The target is a helix-turn-helix transcriptional regulator from Hamadaea.

Target sequence: MAHDDCYGFVSDCRIRAVTELLSHTWDPVVLIALRPGPQRRSTLITAIGDISDKALTESLRRLTDRGLVTRTSESTARNVEYRLTPVGASLVQGPLATIGQWAMDHGDELLEPAAA

Starting minibinder sequence: SSSSLSKSELAAAFAEIFAEAFKEFLKEEFEEEAEENGSDDTEAIEKELEKQVEEFKKNVRKNIKIWLKAFEILFEEDGDADRFRRRLRRLRS

The two are predicted to dock like this:
Amino acid sequence: MAHDDCYGFVSDCRIRAVTELLSHTWDPVVLIALRPGPQRRSTLITAIGDISDKALTESLRRLTDRGLVTRTSESTARNVEYRLTPVGASLVQGPLATIGQWAMDHGDELLEPAAA
Amino acid sequence: SSSSLSKSELAAAFAEIFAEAFKEFLKEEFEEEAEENGSDDTEAIEKELEKQVEEFKKNVRKNIKIWLKAFEILFEEDGDADRFRRRLRRLRS
């Protein structure tokens, strides 16, 4: 069985798993980085930029274990790619995309650097 | 010298706004899950929602700079690259 027993009336395992996902620094980032389609590990590291190998490995393992990401093995370990599952894609296309669009529309107003 | 909000202050402000948008999403999800499971205890739903929102806010404050970088990746992939590059140039100049 997974980590905790789910409560039966208000917290579904799926809802709690989504909220716990958002408690990890890199998990939302990795999900968003996979939005364009399947990506190799090296491409994810380059695209994200500030993530360590260890953090990416741990993030991919958690996301795969929770069914949000799947690992597609073509023929060799060099061809391993990660992609969103349908549930993972719905998280990215739904709440994360909505919040991301808001951030891009208003981010200059909130994140503009102080005048030099 | 700072003539506007510091980056830390901006991150905190964004965390509150982001949490409010996320709260609306979670509220609908919790209410639908409760109805599907045969539970309609509004008070219990609200208490669990508040707990999740508070935990979310703490994580947003800690991670917002990293998460906003991820949003750059998201918008570049959506084909809004010209609008996004224009905003980036303003931040860099």

Every structure and binding effect described here is computed, and none has been measured.

## Step 1: F18Y

F18Y is predicted to leave the binder about as potent as the starting design. In the binder's first helix, F18 rests against target I99. Tyrosine adds a polar hydroxyl and finds no lasting partner, but the binder shifts and its F71 and F75 gain nonpolar contacts, which may compensate. F18 stays.

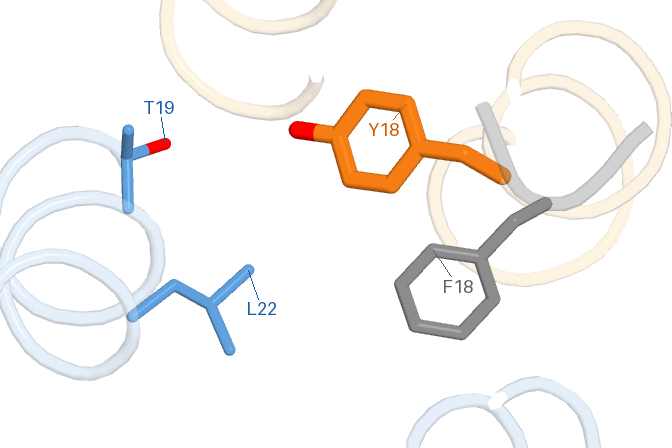
F18Y near target T19 and L22, with the old binder overlaid on the new pose, the old side chain gray, the new one orange and target residues blue. Throughout, dashed lines are the polar contacts of just the one model drawn; only those that persist from model to model count as bonds in the text.

## Step 2: F25W and L74Y

With F25W and L74Y, predicted binding goes up. In helix 1, F25 touches only target P95, whereas the larger tryptophan also reaches V18, V87 and L91 and hydrogen-bonds to S90. In helix 3, tyrosine keeps the leucine's contacts with target I32 and R35, adding A97 and a backbone hydrogen bond to R35. Both rings plausibly cover more surface in the shifted pose, though their shares cannot be separated. Both are carried forward.

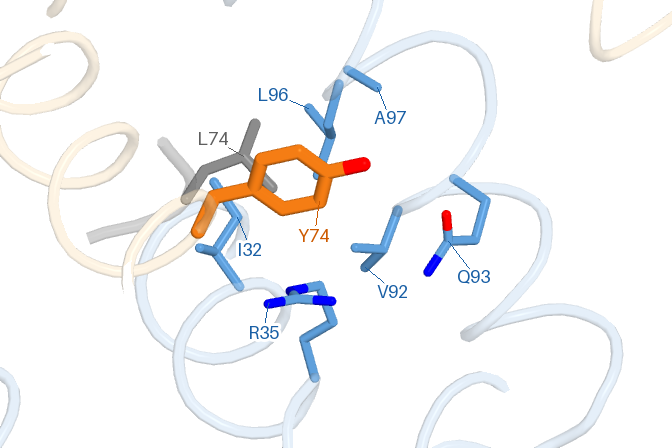
L74Y among target I32, R35, V92 and A97.

## Step 3: W25L and F71M

For W25L with F71M, the prediction is weaker binding than in the best design so far. Leucine retains only target P95 from the tryptophan's broad patch and cannot hydrogen-bond to S90. In helix 3, F71 lies against target I32, L96, I99 and G100, while methionine meets only G100. Either lost ring could be responsible, and both substitutions are dropped.

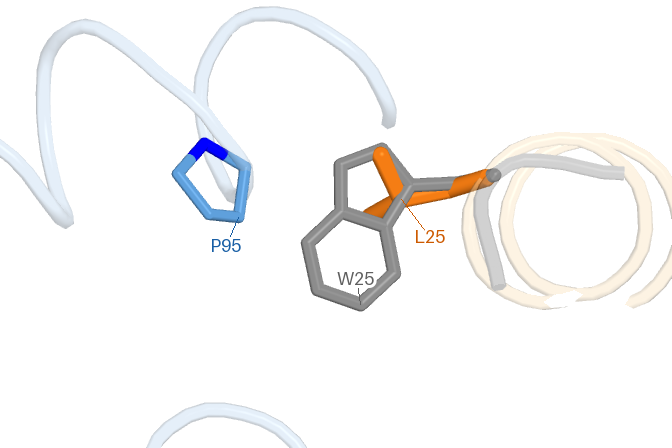
W25L beside target P95, with the old binder overlaid on the new pose.

## Step 4: F18L and Y74F

F18L and Y74F together are probably a wash in the model. The binder's L18 holds target I99 and adds L22. Its F74 keeps target I32 and the backbone hydrogen bond to R35, which needs no hydroxyl, and trades A97 for A33, A47 and I48. Both positions seem to accept another sizable nonpolar group, but neither substitution is kept.

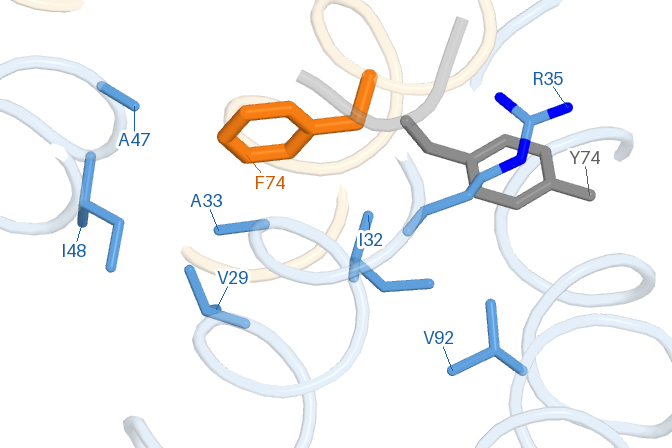
Y74F among target I32, A33, R35, A47 and I48.

## Step 5: F84M

F84M is expected to have little effect on affinity. Phenylalanine and methionine at this helix 4 position both lean on target M104, suggesting that the contact needs no aromatic ring. F84 is retained.

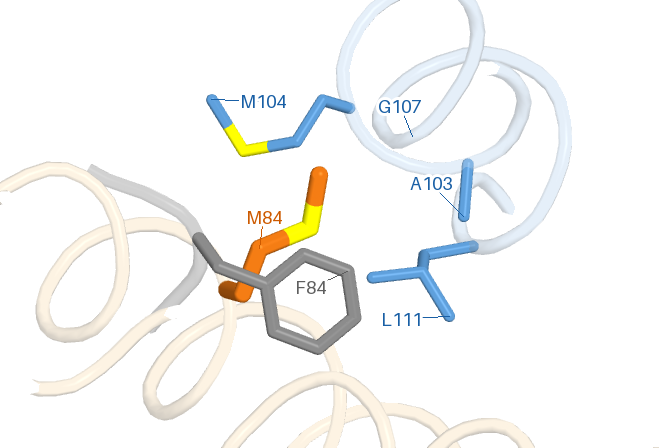
F84M near target M104, with the old binder overlaid on the new pose.

## Step 6: R87L

R87L is predicted to make the binder more potent. In helix 4, the arginine hydrogen-bonds to the backbone of target M104 and D105, while leucine settles against G107 and L111. Exposed hydrogen bonds compete with water, so covering nonpolar surface may be worth more here. The pose also shifts, rearranging the contacts of helix 1. L87 joins the best design so far.

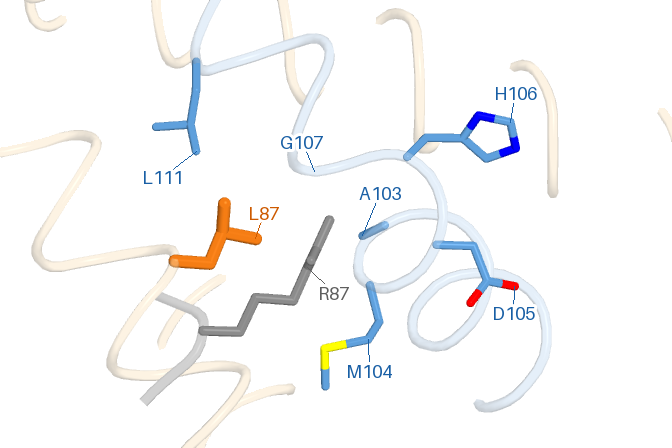
R87L near target M104, D105, G107 and L111.

## Step 7: L26M, E29D and F71L

When L26M, E29D and F71L are combined, computed binding falls sharply. In helix 1, M26 touches more of the target than leucine does, and D29 keeps the salt bridge to target R14 but loses I15. Leucine at binder position 71 holds only target I99, giving up L96 and G100. As in step 3, removing this ring accompanies a loss, although other substitutions and a shifted pose obscure the cause. All three are discarded.

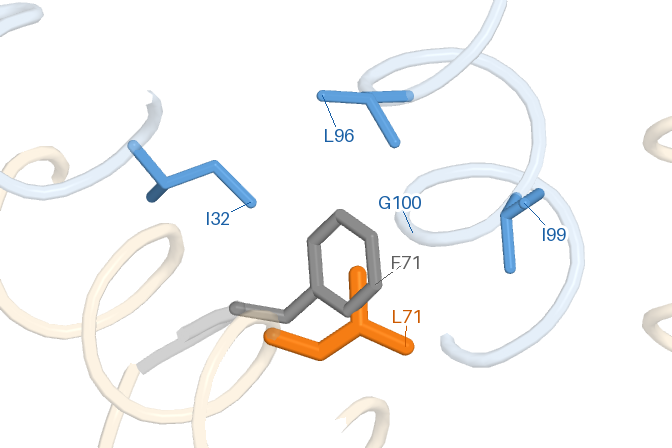
F71L facing target I32, L96, I99 and G100.

## Step 8: F30P, F56P and F75L

The modelled verdict on F30P, F56P and F75L is weakened binding. The binder's position 30 loses target V10 and I15, position 56 keeps L22 but loses I99, and position 75 keeps M104 but loses G100. Three rings give way to smaller groups, and the prolines, lacking a backbone NH, may also disturb helices 1 and 2. All three phenylalanines stay.

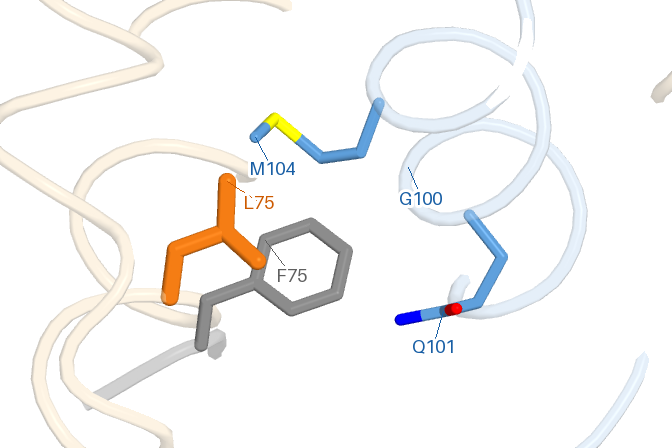
F75L beside target G100, Q101 and M104.

## Step 9: F18H and F22L

F18H with F22L probably impairs binding, according to the model. Histidine keeps target I99 and exchanges A103 for L22, putting a polar ring on a greasy surface. One helical turn along, the binder's F22 contacts target V18, L22 and I99, whereas leucine meets T19 and P95 in a shifted pose. Either change could loosen this hydrophobic cluster, and neither is kept.

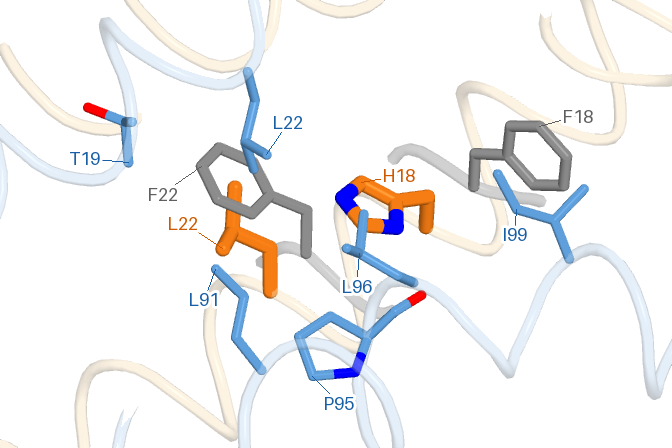
F22L and F18H near target T19, L22, P95 and I99, with the old binder overlaid on the new pose.

## Step 10: A21G

A21G brings a predicted gain in affinity. In helix 1, the alanine's methyl sits against target I99 and W102, which glycine only grazes. Elsewhere, the binder's W25 gains target T98 and its R90 forms a salt bridge with target D108. Removing the methyl may let neighbors settle better, but the local contacts alone do not explain the gain. G21 is carried forward.

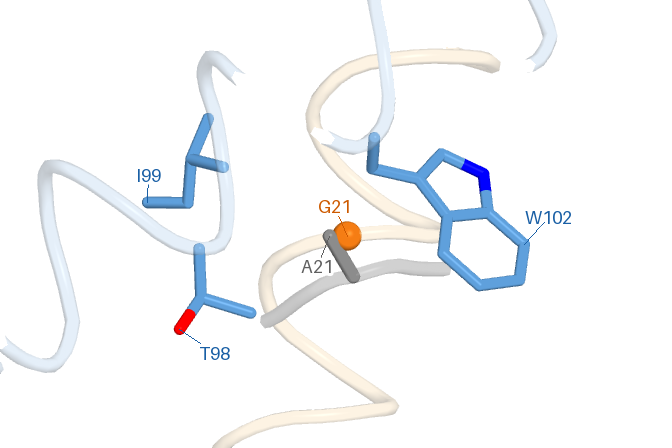
A21G facing target T98, I99 and W102.

## Step 11: D78N

D78N should leave predicted potency about where it is. In helix 3, the aspartate's salt bridge with target R35 becomes a hydrogen bond from asparagine. A neutral polar partner apparently serves as well as a charged one. D78 stays.

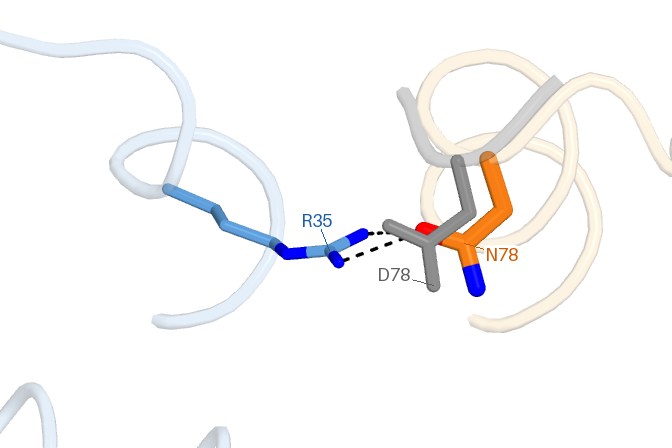
D78N beside target R35.

## Step 12: E33A, E77D and D78E

With E33A, E77D and D78E, computed binding stays put. The binder's A33 only brushes target S11, the shortened D77 lets go of target P36, and E78 no longer forms a salt bridge with target R35. All three contacts fade at little apparent cost, suggesting that they are peripheral. None of the substitutions is adopted.

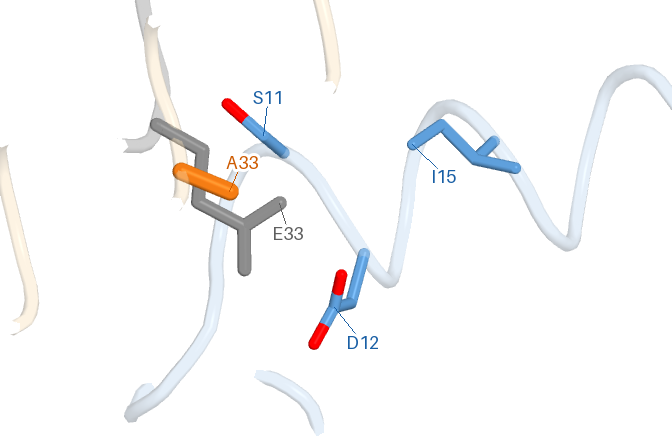
E33A near target S11, D12 and I15.

## Step 13: I17L

For I17L, the call is no real change in predicted binding. Both isomers at this helix 1 position touch target A103 and L110, with leucine exchanging G107 for H106. Side-chain branching seems to matter little here, and I17 remains.

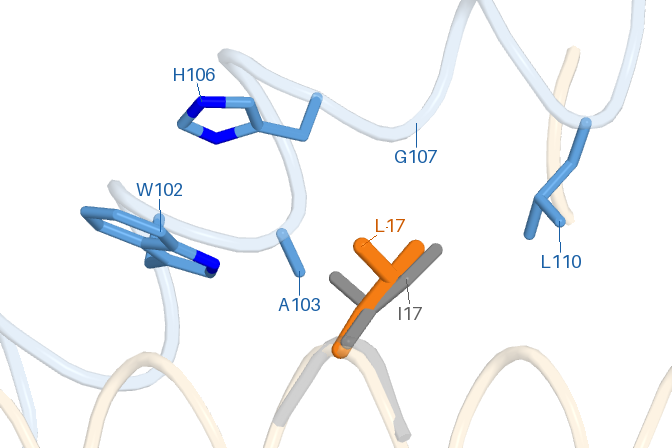
I17L near target A103, H106, G107 and L110.

## Step 14: E20A

E20A looks neutral in the model. In helix 1, the glutamate both lies against and hydrogen-bonds to target W102, while alanine keeps just the nonpolar contact. The hydrogen bond therefore seems dispensable. E20A is not taken up.

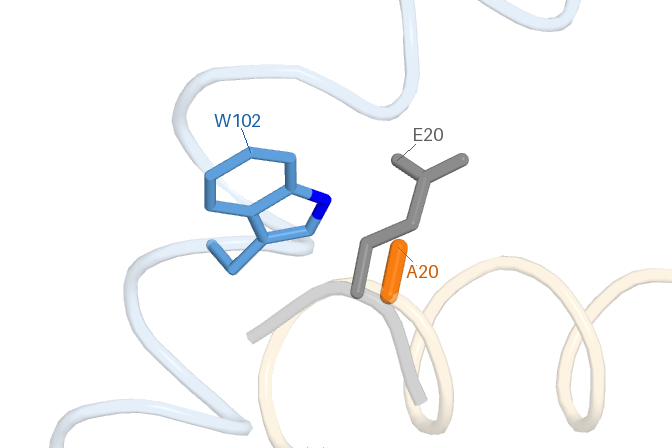
E20A beside target W102.

## Step 15: I17L, E20P and D80E

Together, I17L, E20P and D80E are expected to raise affinity. The binder's L17 now touches only target A103, and P20 rests on target W102 without the hydrogen bond. In helix 4, E80 makes less contact with target M104 than aspartate does. Proline rings often sit well against tryptophan, but these sparser contacts offer no clear explanation. I17L alone is neutral in step 13, which points to the other two or to the combination. All three are kept.

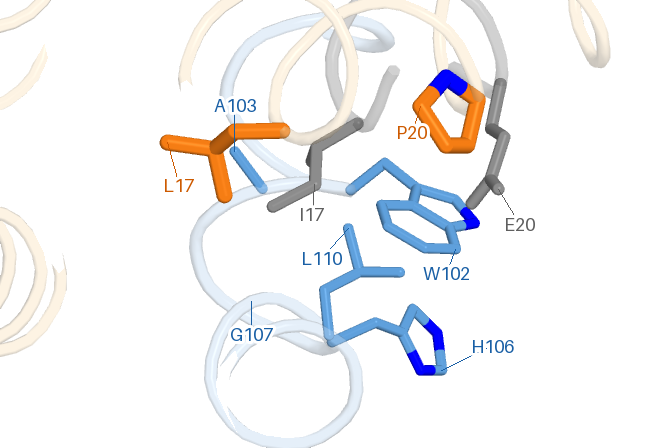
I17L and E20P near target W102, A103, G107 and L110.

## Step 16: E33Q, F56S and Y74F

E33Q, F56S and Y74F are predicted to make the binder far less potent. The binder's Q33 gains hydrogen bonds to the backbone of target S11 and D12, and F74 remains well packed against target I32, R35 and A97. In helix 2, however, F56 covers target L22 and I99, while small, polar serine scarcely reaches L22. The pose shifts and several helix 1 contacts are lost. Since Y74F is tolerated in step 4, F56S is the likeliest cause, though it is not tested alone. The set is rejected.

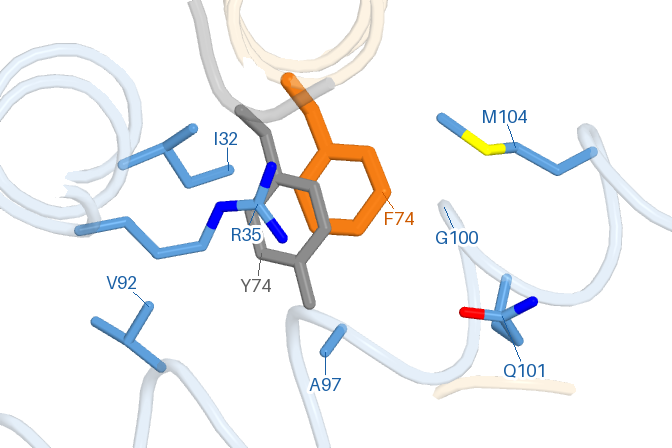
Y74F among target I32, R35, A97, G100 and M104.

## Step 17: F75D

With F75D, predicted binding drops steeply. In helix 3, F75 lies across target G100, Q101 and M104, where glycine leaves room for a flat ring. Aspartate would remove that cover and place a charge against a largely nonpolar patch. The variant yields no reliable bound structure, so its contacts are unknown. F75 stays.

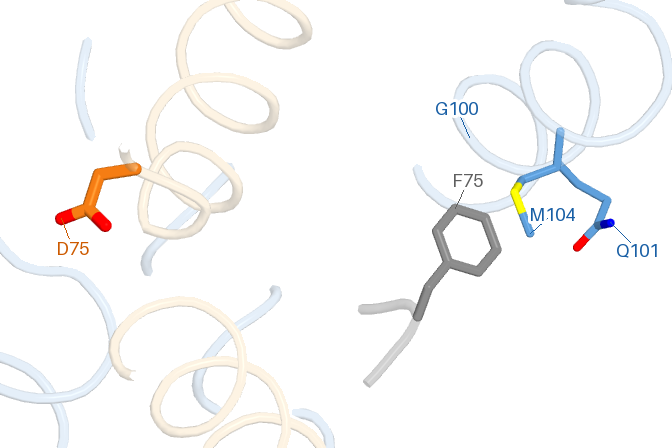
F75D near target G100, Q101 and M104, with the variant overlaid on the earlier design's pose.

## Step 18: E33D, F71R and F75D

The computed result for E33D, F71R and F75D is greatly weakened binding. The binder's E33 only skims target D12 and I15, but F71 sits on the hydrophobic surface of target L96, I99 and G100, an unlikely home for arginine. Again the binder cannot be placed with confidence. F75D alone has that effect, so the other two substitutions cannot be judged. None is kept.

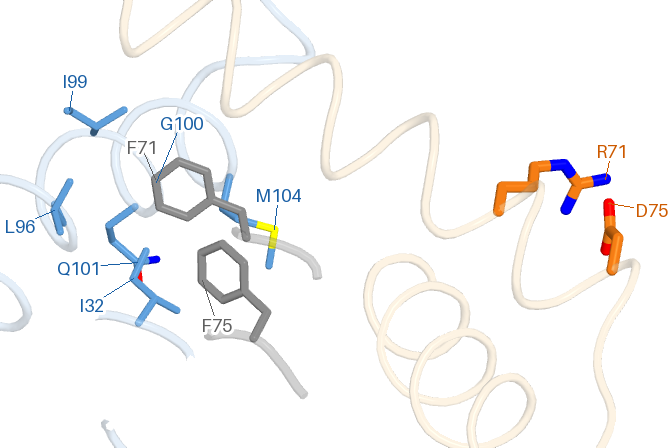
F71R and F75D near target L96, I99, G100 and M104, with the variant overlaid on the earlier design's pose.

## The final design and what the target favors

The best design overall comes from step 15 and carries I17L, E20P, A21G, F25W, L74Y, D80E and R87L. It is predicted to bind far better than the starting design, with a confidently modelled interface.

Final sequence: SSSSLSKSELAAAFAELFAPGFKEWLKEEFEEEAEENGSDDTEAIEKELEKQVEEFKKNVRKNIKIWLKAFEIYFEEDGEADRFRRLLRRLRS

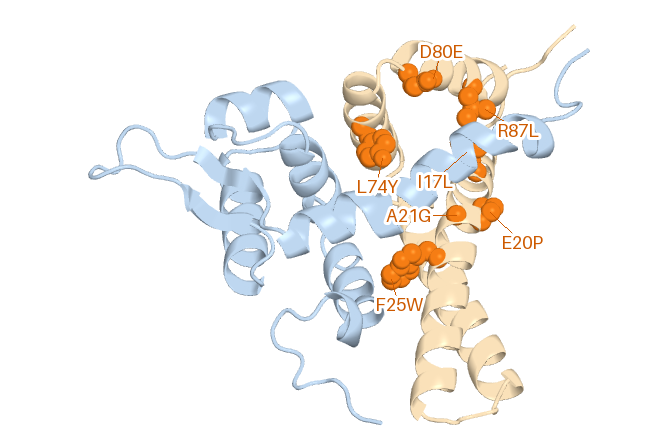
The final complex, with the target pale blue, the binder pale orange and side chains that differ from the start as orange spheres.

The predictions favor broad hydrophobic coverage of target L22 and the helix running from P95 to M104. Binder F22, F56, W67, F71 and F75 supply aromatic rings there. The evidence is most direct for F75, since W67 is never varied and the others change only in groups. Tryptophan at binder position 25 and an aromatic ring at 74 appear to extend that coverage, the latter toward target I32 and R35.

Around this core, the models prefer leucine to arginine at binder position 87, by target G107, and glycine to alanine at 21, facing target I99 and W102. Proline at 20 is accommodated against target W102. Binder positions 17, 18 and 84 accept more than one nonpolar side chain, and the polar contacts made by 20, 33 and 78 seem to count for little.

The predictions argue against shrinking the central rings, against small polar residues or helix-breaking prolines in their place, and most clearly against aspartate at binder position 75.